Client: The target is a RidA family protein from Micrococcales.

Target sequence: MDEWTASFFPPAPHPFANSIANKEWILVSGMVGVDAEGKLPESASEQARLALRNIQALLEAQGSGLHEIVWMKTYVSERQFAYEIDPVLRDELPEPKPASGALVVVGLADEQMKVEFEVWARRSALLKVLG

Starting nanobody sequence: QVQLAESGGGLVQPGGSLRLSCSASGGLLKMFPVGWYRQAPGKQRELVASIGGLIYQNTNYADSVKGRFTISRDNVEKRVYLEMNNLKPEDTAVYYCNAQLLFSEYWGQGTQVTVSS

Backbone model:
């Protein structure tokens, strides 16, 4: 059984990790577009962009990056936000694109939150496949 | 810039009670996990109690304080409290409030709690 390493910051313990990882996989908890001061941009597009930057930072701390994302679930608080963020996902996610889907939910953890992503990344698989 | 401020420390007799308060501006105390730590002279800083972010109101307590201390959050007042009951001399320490964001961490300056006869 592979050893799993959780990533969170004090205080600990927490009800969940920001991410967990082993030699093959990195799973990132639901991530919103919050800045270093706990503030959210107004638009869904900017929230999505910042959420991807936050995910990128979590993956980089584990030696990975956005290009290793293989699965992503998108949660939006209103249907129009799914359409609004589509250009952000197209432009900011590198190839190959992850398997993905979007759900319109009755709400996210705070009324200001318009977009949340859940992400799975797989380490270094591309070198094995191209042989 | 966000700053954390603790208040409510002081001198109290064994068996007494105190309520510590931690305040901050912005969404820091509402959306993110907050913890109380303490550091007694000659000891390492230790987690005393924590509470999760907004909808995750899970609380955790060090074994030494379970049943005596209660952490709570007031999102209207933007404060996190530590209610300390049945205080013991071993609870004497500087108590620190900590808030954890994804890539940022904030600490208060600390408030002294002294439990002595």
């Amino acid at each position: 059984m592979d050893e799993w390493t959780a990533s969170f910051f004090p205080p600990a313990p927490h009800p969940f990790a920001n991410s967990i990882a082993n030699k093959e996989w990195i799973l990132v908890s639901g991530m919103v577009g919050v800045d270093a001061e706990g503030k959210l941009p107004e638009s869904a597009s900017e929230q999505a962009r910042l959420a991807l930057r936050n995910i990128q930072a979590l993956l980089e701390a584990q030696g990975s990056g956005l290009h290793e994302i293989v699965w992503m679930k998108t949660y939006v608080s209103e249907r129009q936000f799914a359409y609004e963020i589509d250009p952000v996902l197209r432009d900011e996610l590198p190839e190959p694109k992850p398997a993905s889907g979007a759900l319109v939910v009755v709400g996210l953890a705070d009324e200001q939150m318009k977009v949340e992503f859940e992400v799975w990344a797989r380490r270094s698989a591309l070198l094995k496949v191209l042989g | 810039q966000v700053q954390l401020a603790e208040s409510g420390g002081g001198l109290v007799q064994p068996g007494g009670s105190l309520r510590l308060s931690c305040s901050a501006s912005g969404g820091l105390l509402k959306m993110f996990p907050v913890g109380w730590y303490r550091q007694a002279p000659g000891k390492q800083r230790e987690l005393v109690a924590s509470i999760g972010g907004l909808i995750y109101q899970n609380t955790n307590y060090a074994d030494s304080v379970k049943g005596r201390f209660t952490i709570s959050r007031d999102n209207v007042e933007k404060r996190v409290y530590l209610e300390m009951n049945n205080l013991k001399p071993e609870d004497t320490a500087v108590y620190y409030c900590n808030a954890q964001l994804l890539f940022s961490e904030y600490w208060g300056q600390g408030t002294q709690v002294t439990v002595s006869s």

Consultant: Every structure and effect on binding discussed here is predicted, not measured.

Client: What does L28N/N58L do to the binder?

Consultant: L28 has no steady target contact, and N58 rests against target P15. The pair ranks far better and becomes the parent sequence. N28 forms a backbone-to-backbone hydrogen bond with target E37 and meets G38, while binder L58 covers target H14 and P15. Either substitution could be responsible.

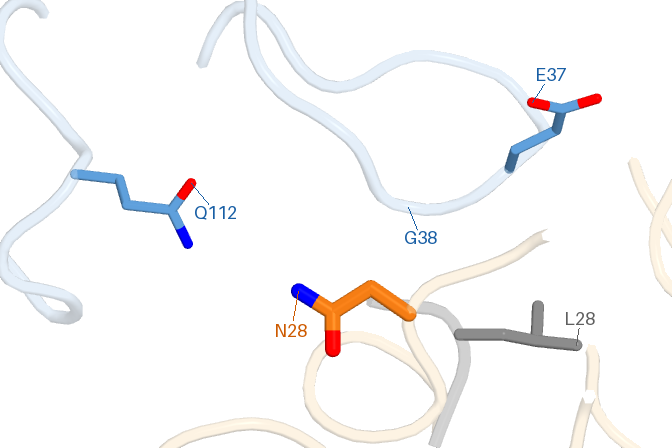
L28N near target E37 and G38, old binder overlaid on the new pose, with the old side chain gray, the new orange and target residues blue. Each close-up shows one of several predicted models, with close polar atoms joined by dashes; the text follows the consensus of the predictions, so the two can differ.

Client: How about S50I/I51Y?

Consultant: In CDR2, S50 touches target P11; I51 has no steady partner. This trial scores below the parent sequence. I50 only grazes target A12 and H14, and Y51 finds no partner, so the added bulk may disturb the loop.

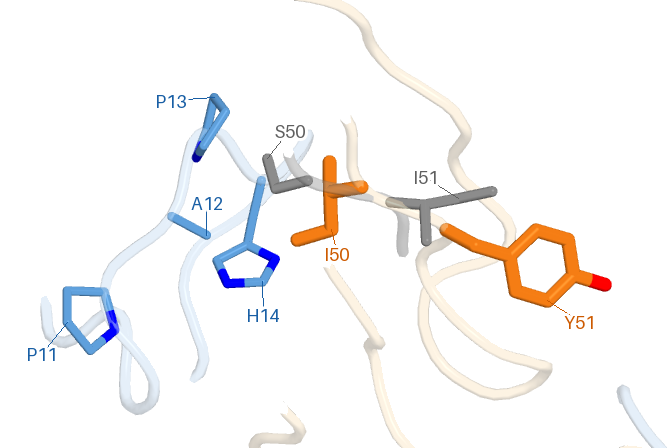
S50I/I51Y beside target P11 through H14.

Client: And G27D/S50I?

Consultant: G27 brushes target E37 and K39, and S50 sits against target P11. The ranking hardly moves, so the parent sequence stays. D27 makes no steady contact, and I50 reaches target P13. This suggests I51Y causes the previous drop, unless G27D compensates here.

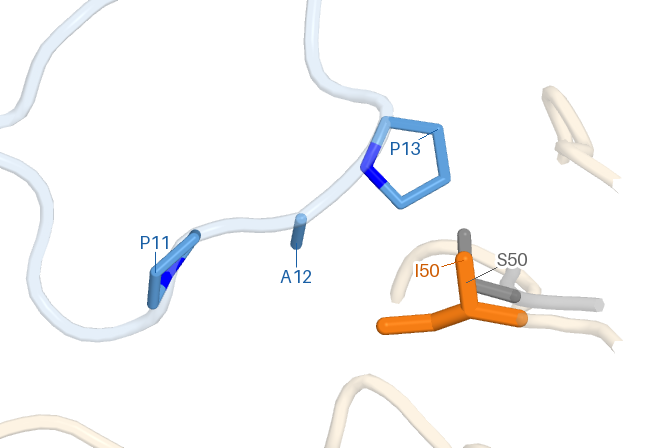
S50I with target P11, A12 and P13.

Client: What happens with G53P?

Consultant: G53 lacks a steady contact. Proline scores about level with it and is not kept. Its ring meets target F16, but binder S50 loses target P11, perhaps an even trade.

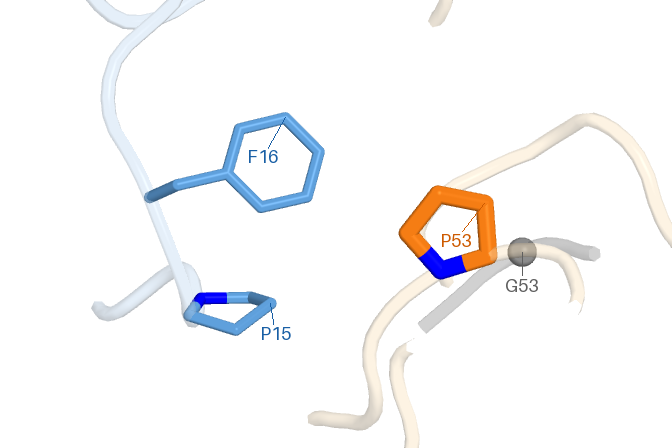
G53P near target P15 and F16.

Client: What about K30S/L58N?

Consultant: K30 forms a salt bridge with target D110, and binder L58 covers target H14 and P15. The calculation disfavors the pair. S30 loses the bridge and N58 only skims P15; lost charge pairing, lost hydrophobic packing or both could explain it.

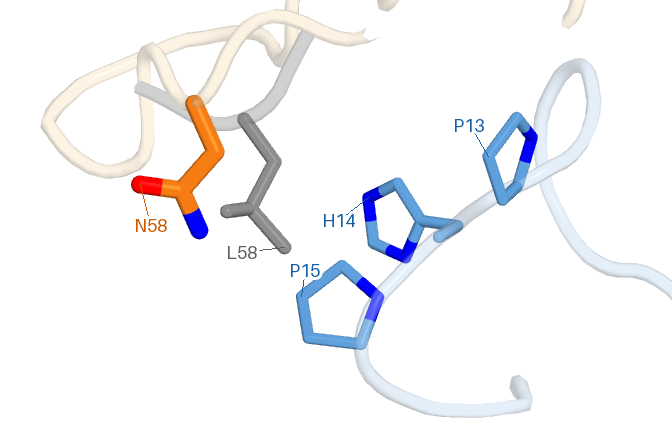
L58N beside target P13, H14 and P15.

Client: Does Q100L matter?

Consultant: Q100, in CDR3, lies against target P10. Leucine ranks about the same, so glutamine stays. L100 touches target F9 and P10, while binder L58 loses target P15, possibly cancelling any gain.

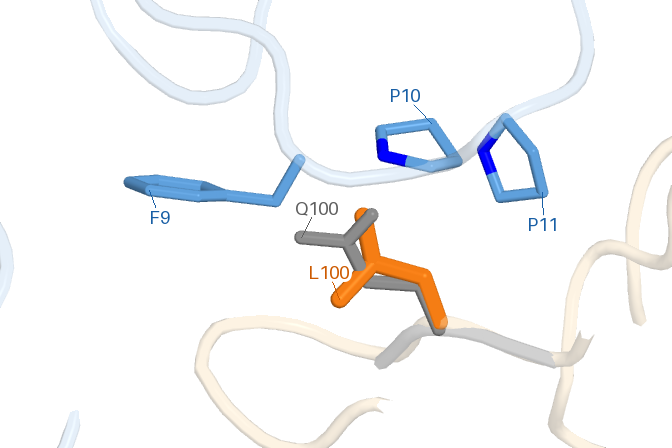
Q100L with target F9, P10 and P11.

Client: How does K30F/N98W fare?

Consultant: K30 pairs with target D110, and N98 grazes target P11. The variant ranks far worse, and no reliable pose emerges. Removing the charge or crowding in large rings might be the cause.

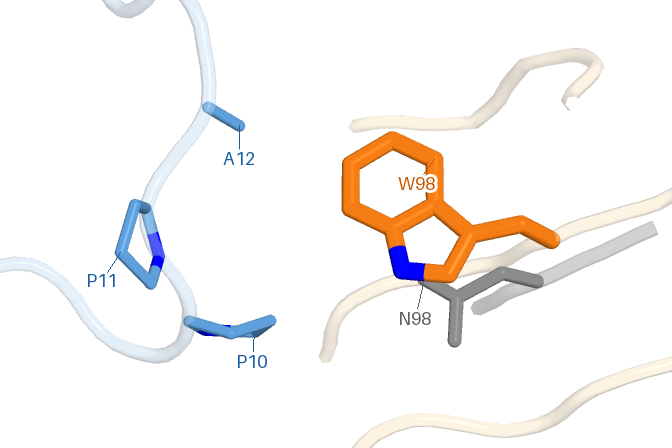
N98W near target P10, P11 and A12.

Client: And G27L/F103Y?

Consultant: G27 skims target E37 and K39; F103 lies on the target helix at A57, L58 and A61. The calculation favors this pair, making it the parent sequence. L27 leans on target E37, Y103 contacts target F9, A57 and L58, and binder N28 gains a hydrogen bond to target G38's backbone. Either loop may fit more snugly.

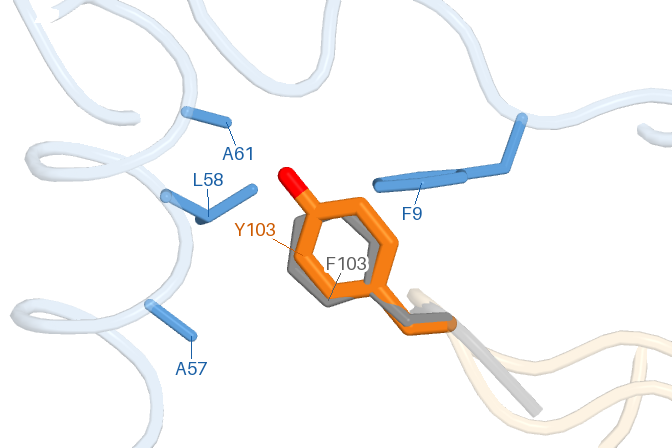
F103Y among target F9, A57, L58 and A61.

Client: What does N28D/L102V do?

Consultant: N28 hydrogen-bonds to target E37 and G38, and L102 nestles against target F9, M31 and N54. This scores far below the parent sequence, without a dependable pose. Aspartate may repel E37, or valine may be too short for its patch.

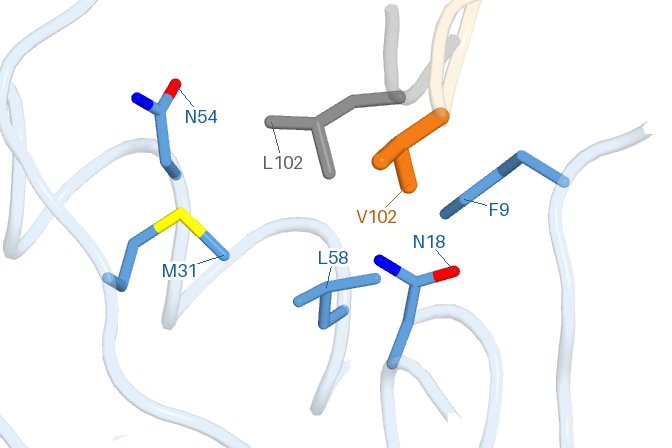
L102V, overlaid on the earlier design's pose, near target F9, M31 and N54.

Client: What about P33A?

Consultant: P33, in CDR1, touches target A12. Alanine scores above proline and joins the parent sequence. It touches the same residue, so contacts don't explain the gain; a less constrained backbone might.

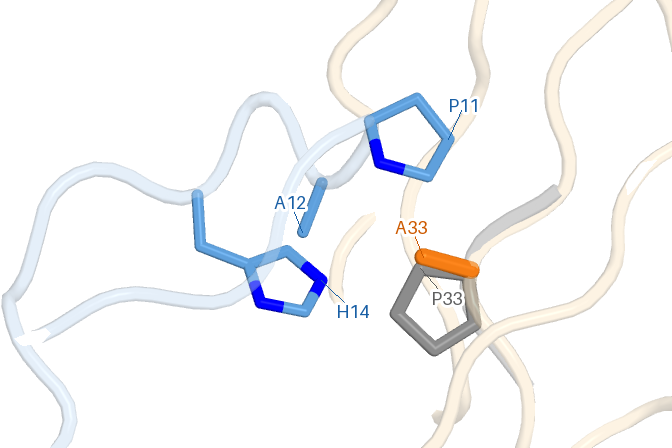
P33A with target P11, A12 and H14.

Client: How about I51L/Y106R?

Consultant: I51 brushes target P13, and Y106 hydrogen-bonds to target A36's backbone. The trial ranks worse. Both contacts persist, but binder S50 and L58 lose their packing against target P11 and P15, suggesting an indirect cost.

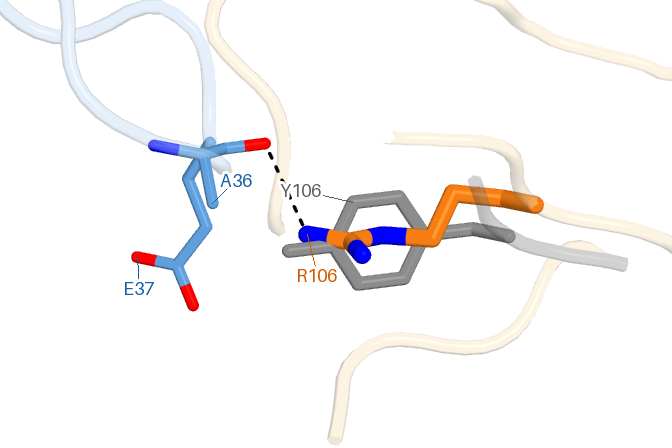
Y106R beside target A36 and E37.

Client: And Y56E?

Consultant: Y56 lies against target H14 and F16. Glutamate is disfavored by the calculation. It merely grazes target P15; a carboxylate probably cannot replace a broad aromatic face against those rings.

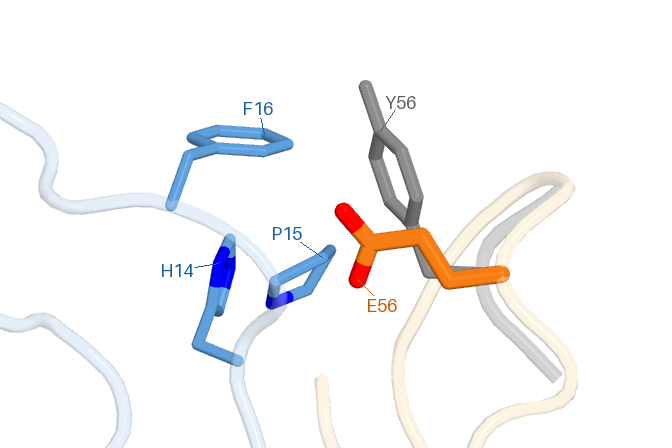
Y56E near target H14, P15 and F16.

Client: What comes of V34M/L58I?

Consultant: Binder V34 skims target P11, and binder L58 rests on target P15. Together the substitutions score below the parent sequence. M34 has no steady contact, and I58 keeps P15. Binder S50 and G53 lose hydrogen bonds to target P11 and H14, so CDR2 may sit less well.

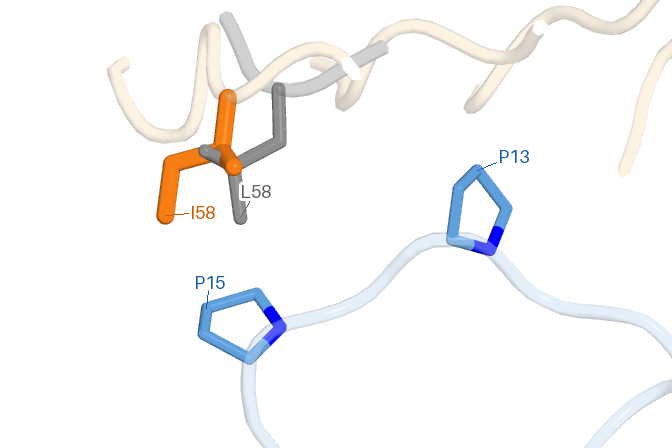
L58I with target P13 and P15.

Client: What does S104M change?

Consultant: S104 touches target A36. Methionine ranks worse. It keeps that contact, but binder contacts around target P11 rearrange and S50 loses its hydrogen bond, perhaps because the longer side chain nudges the nanobody.

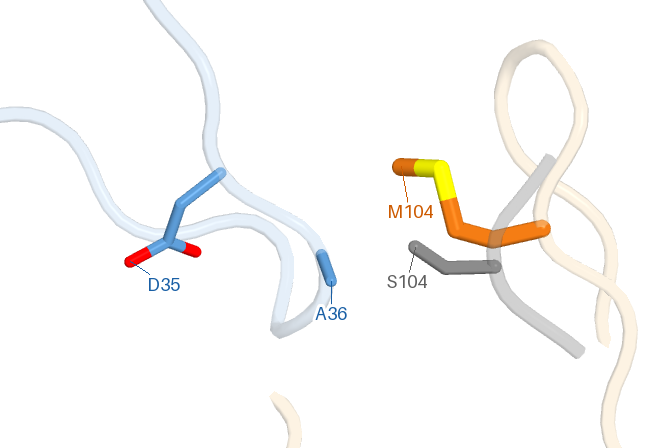
S104M beside target D35 and A36.

Client: What about the reversal N28L?

Consultant: N28 hydrogen-bonds to the backbones of target E37 and G38. The calculation disfavors leucine. It retains the E37 bond and still touches G38, but loses the hydrogen bond there. This single substitution supports a role for asparagine's polar amide.

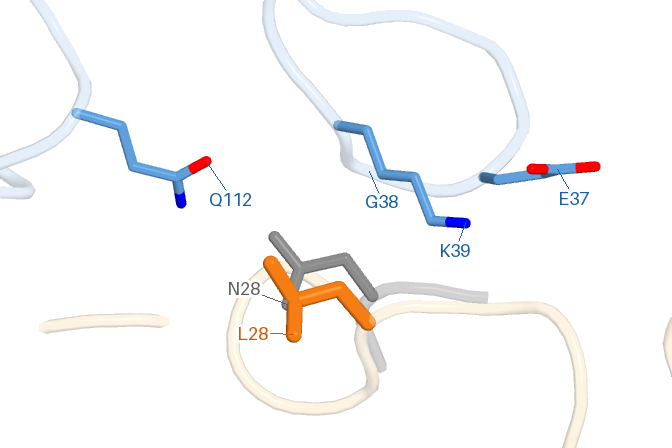
N28L near target E37, G38 and K39.

Client: And L27G/G53P?

Consultant: L27 leans on target E37, and G53's backbone now hydrogen-bonds to target H14. The pair ranks worse. The pose shifts, G27 only brushes E37, and P53 has no steady contact. Lost leucine packing may matter, as may proline, which is neutral earlier but here replaces a bonded glycine.

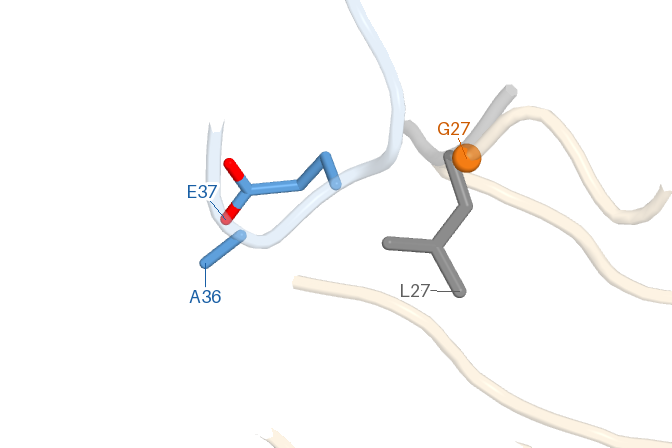
L27G with target A36 and E37.

Client: How does A33Q fare?

Consultant: A33 sits against target A12. Glutamine scores below alanine. It reaches target P10 and hydrogen-bonds to H14, but binder L47 and S50 lose target P11. Its length probably costs the neighbors more than its own contacts add.

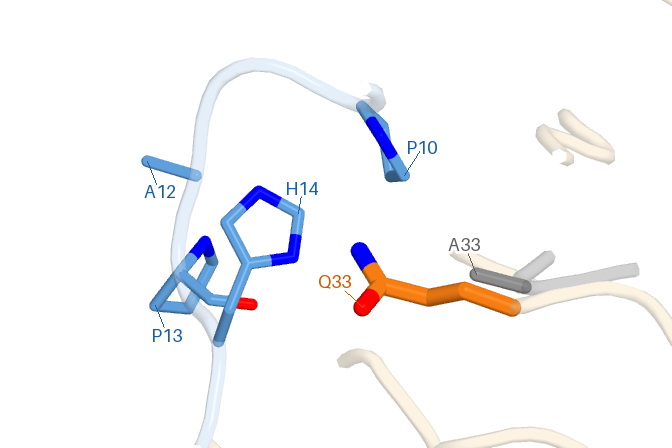
A33Q among target P10, A12 and H14.

Client: What happens with V34E/Y56A?

Consultant: Binder V34 grazes target P11, and Y56 covers target H14 and F16. This variant is disfavored by the calculation. E34 has no steady partner, while A56 touches target P15 and F16. Losing the ring may hurt, as with Y56E, though the new charge could also unsettle the nanobody.

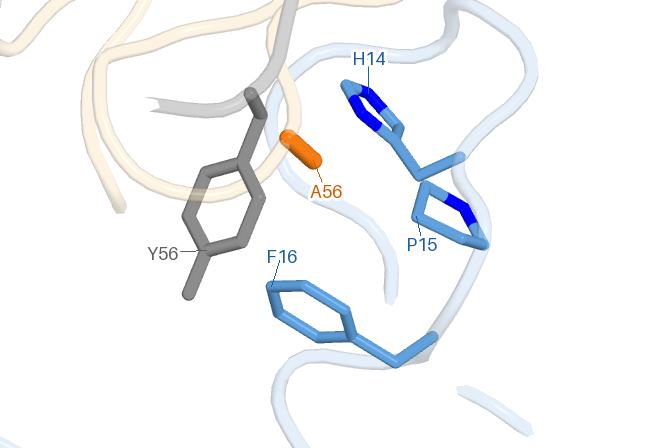
Y56A beside target H14, P15 and F16.

Client: Which design ranks best overall?

Consultant: The one carrying G27L/L28N/P33A/N58L/F103Y. It ranks far better than the start, and its predicted interface is moderately confident.

Final sequence: QVQLAESGGGLVQPGGSLRLSCSASGLNLKMFAVGWYRQAPGKQRELVASIGGLIYQLTNYADSVKGRFTISRDNVEKRVYLEMNNLKPEDTAVYYCNAQLLYSEYWGQGTQVTVSS

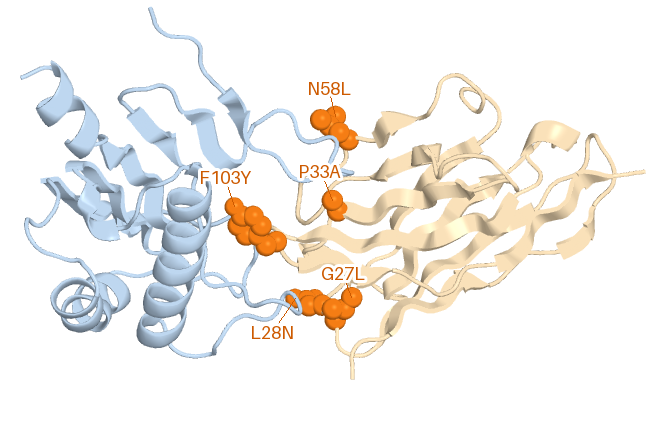
The final complex, target pale blue and binder pale orange, with side chains that differ from the start as orange spheres.

Client: What does this target want from a binder?

Consultant: In CDR1, the predictions favor a neutral hydrogen-bonding asparagine at 28 against target E37 and G38, and a small alanine at 33 against target A12. In CDR2, they favor aromatic Y56 against target H14 and F16, with S50 and G53 hydrogen-bonding to the same proline-rich target loop.

Other preferences rest on paired substitutions and are less certain: positive K30 opposite target D110, binder leucines at 27 and 58 against target E37 and P15, and large side chains, L102 and Y103, against target F9 and the nearby helix.

The predictions argue against longer side chains at binder positions 33 and 104, leucine at 28 and glutamate at 56, and more tentatively against replacing binder V34 or I51. A new contact is no gain in itself, since several variants that add one also lose established contacts around target P11 and rank worse.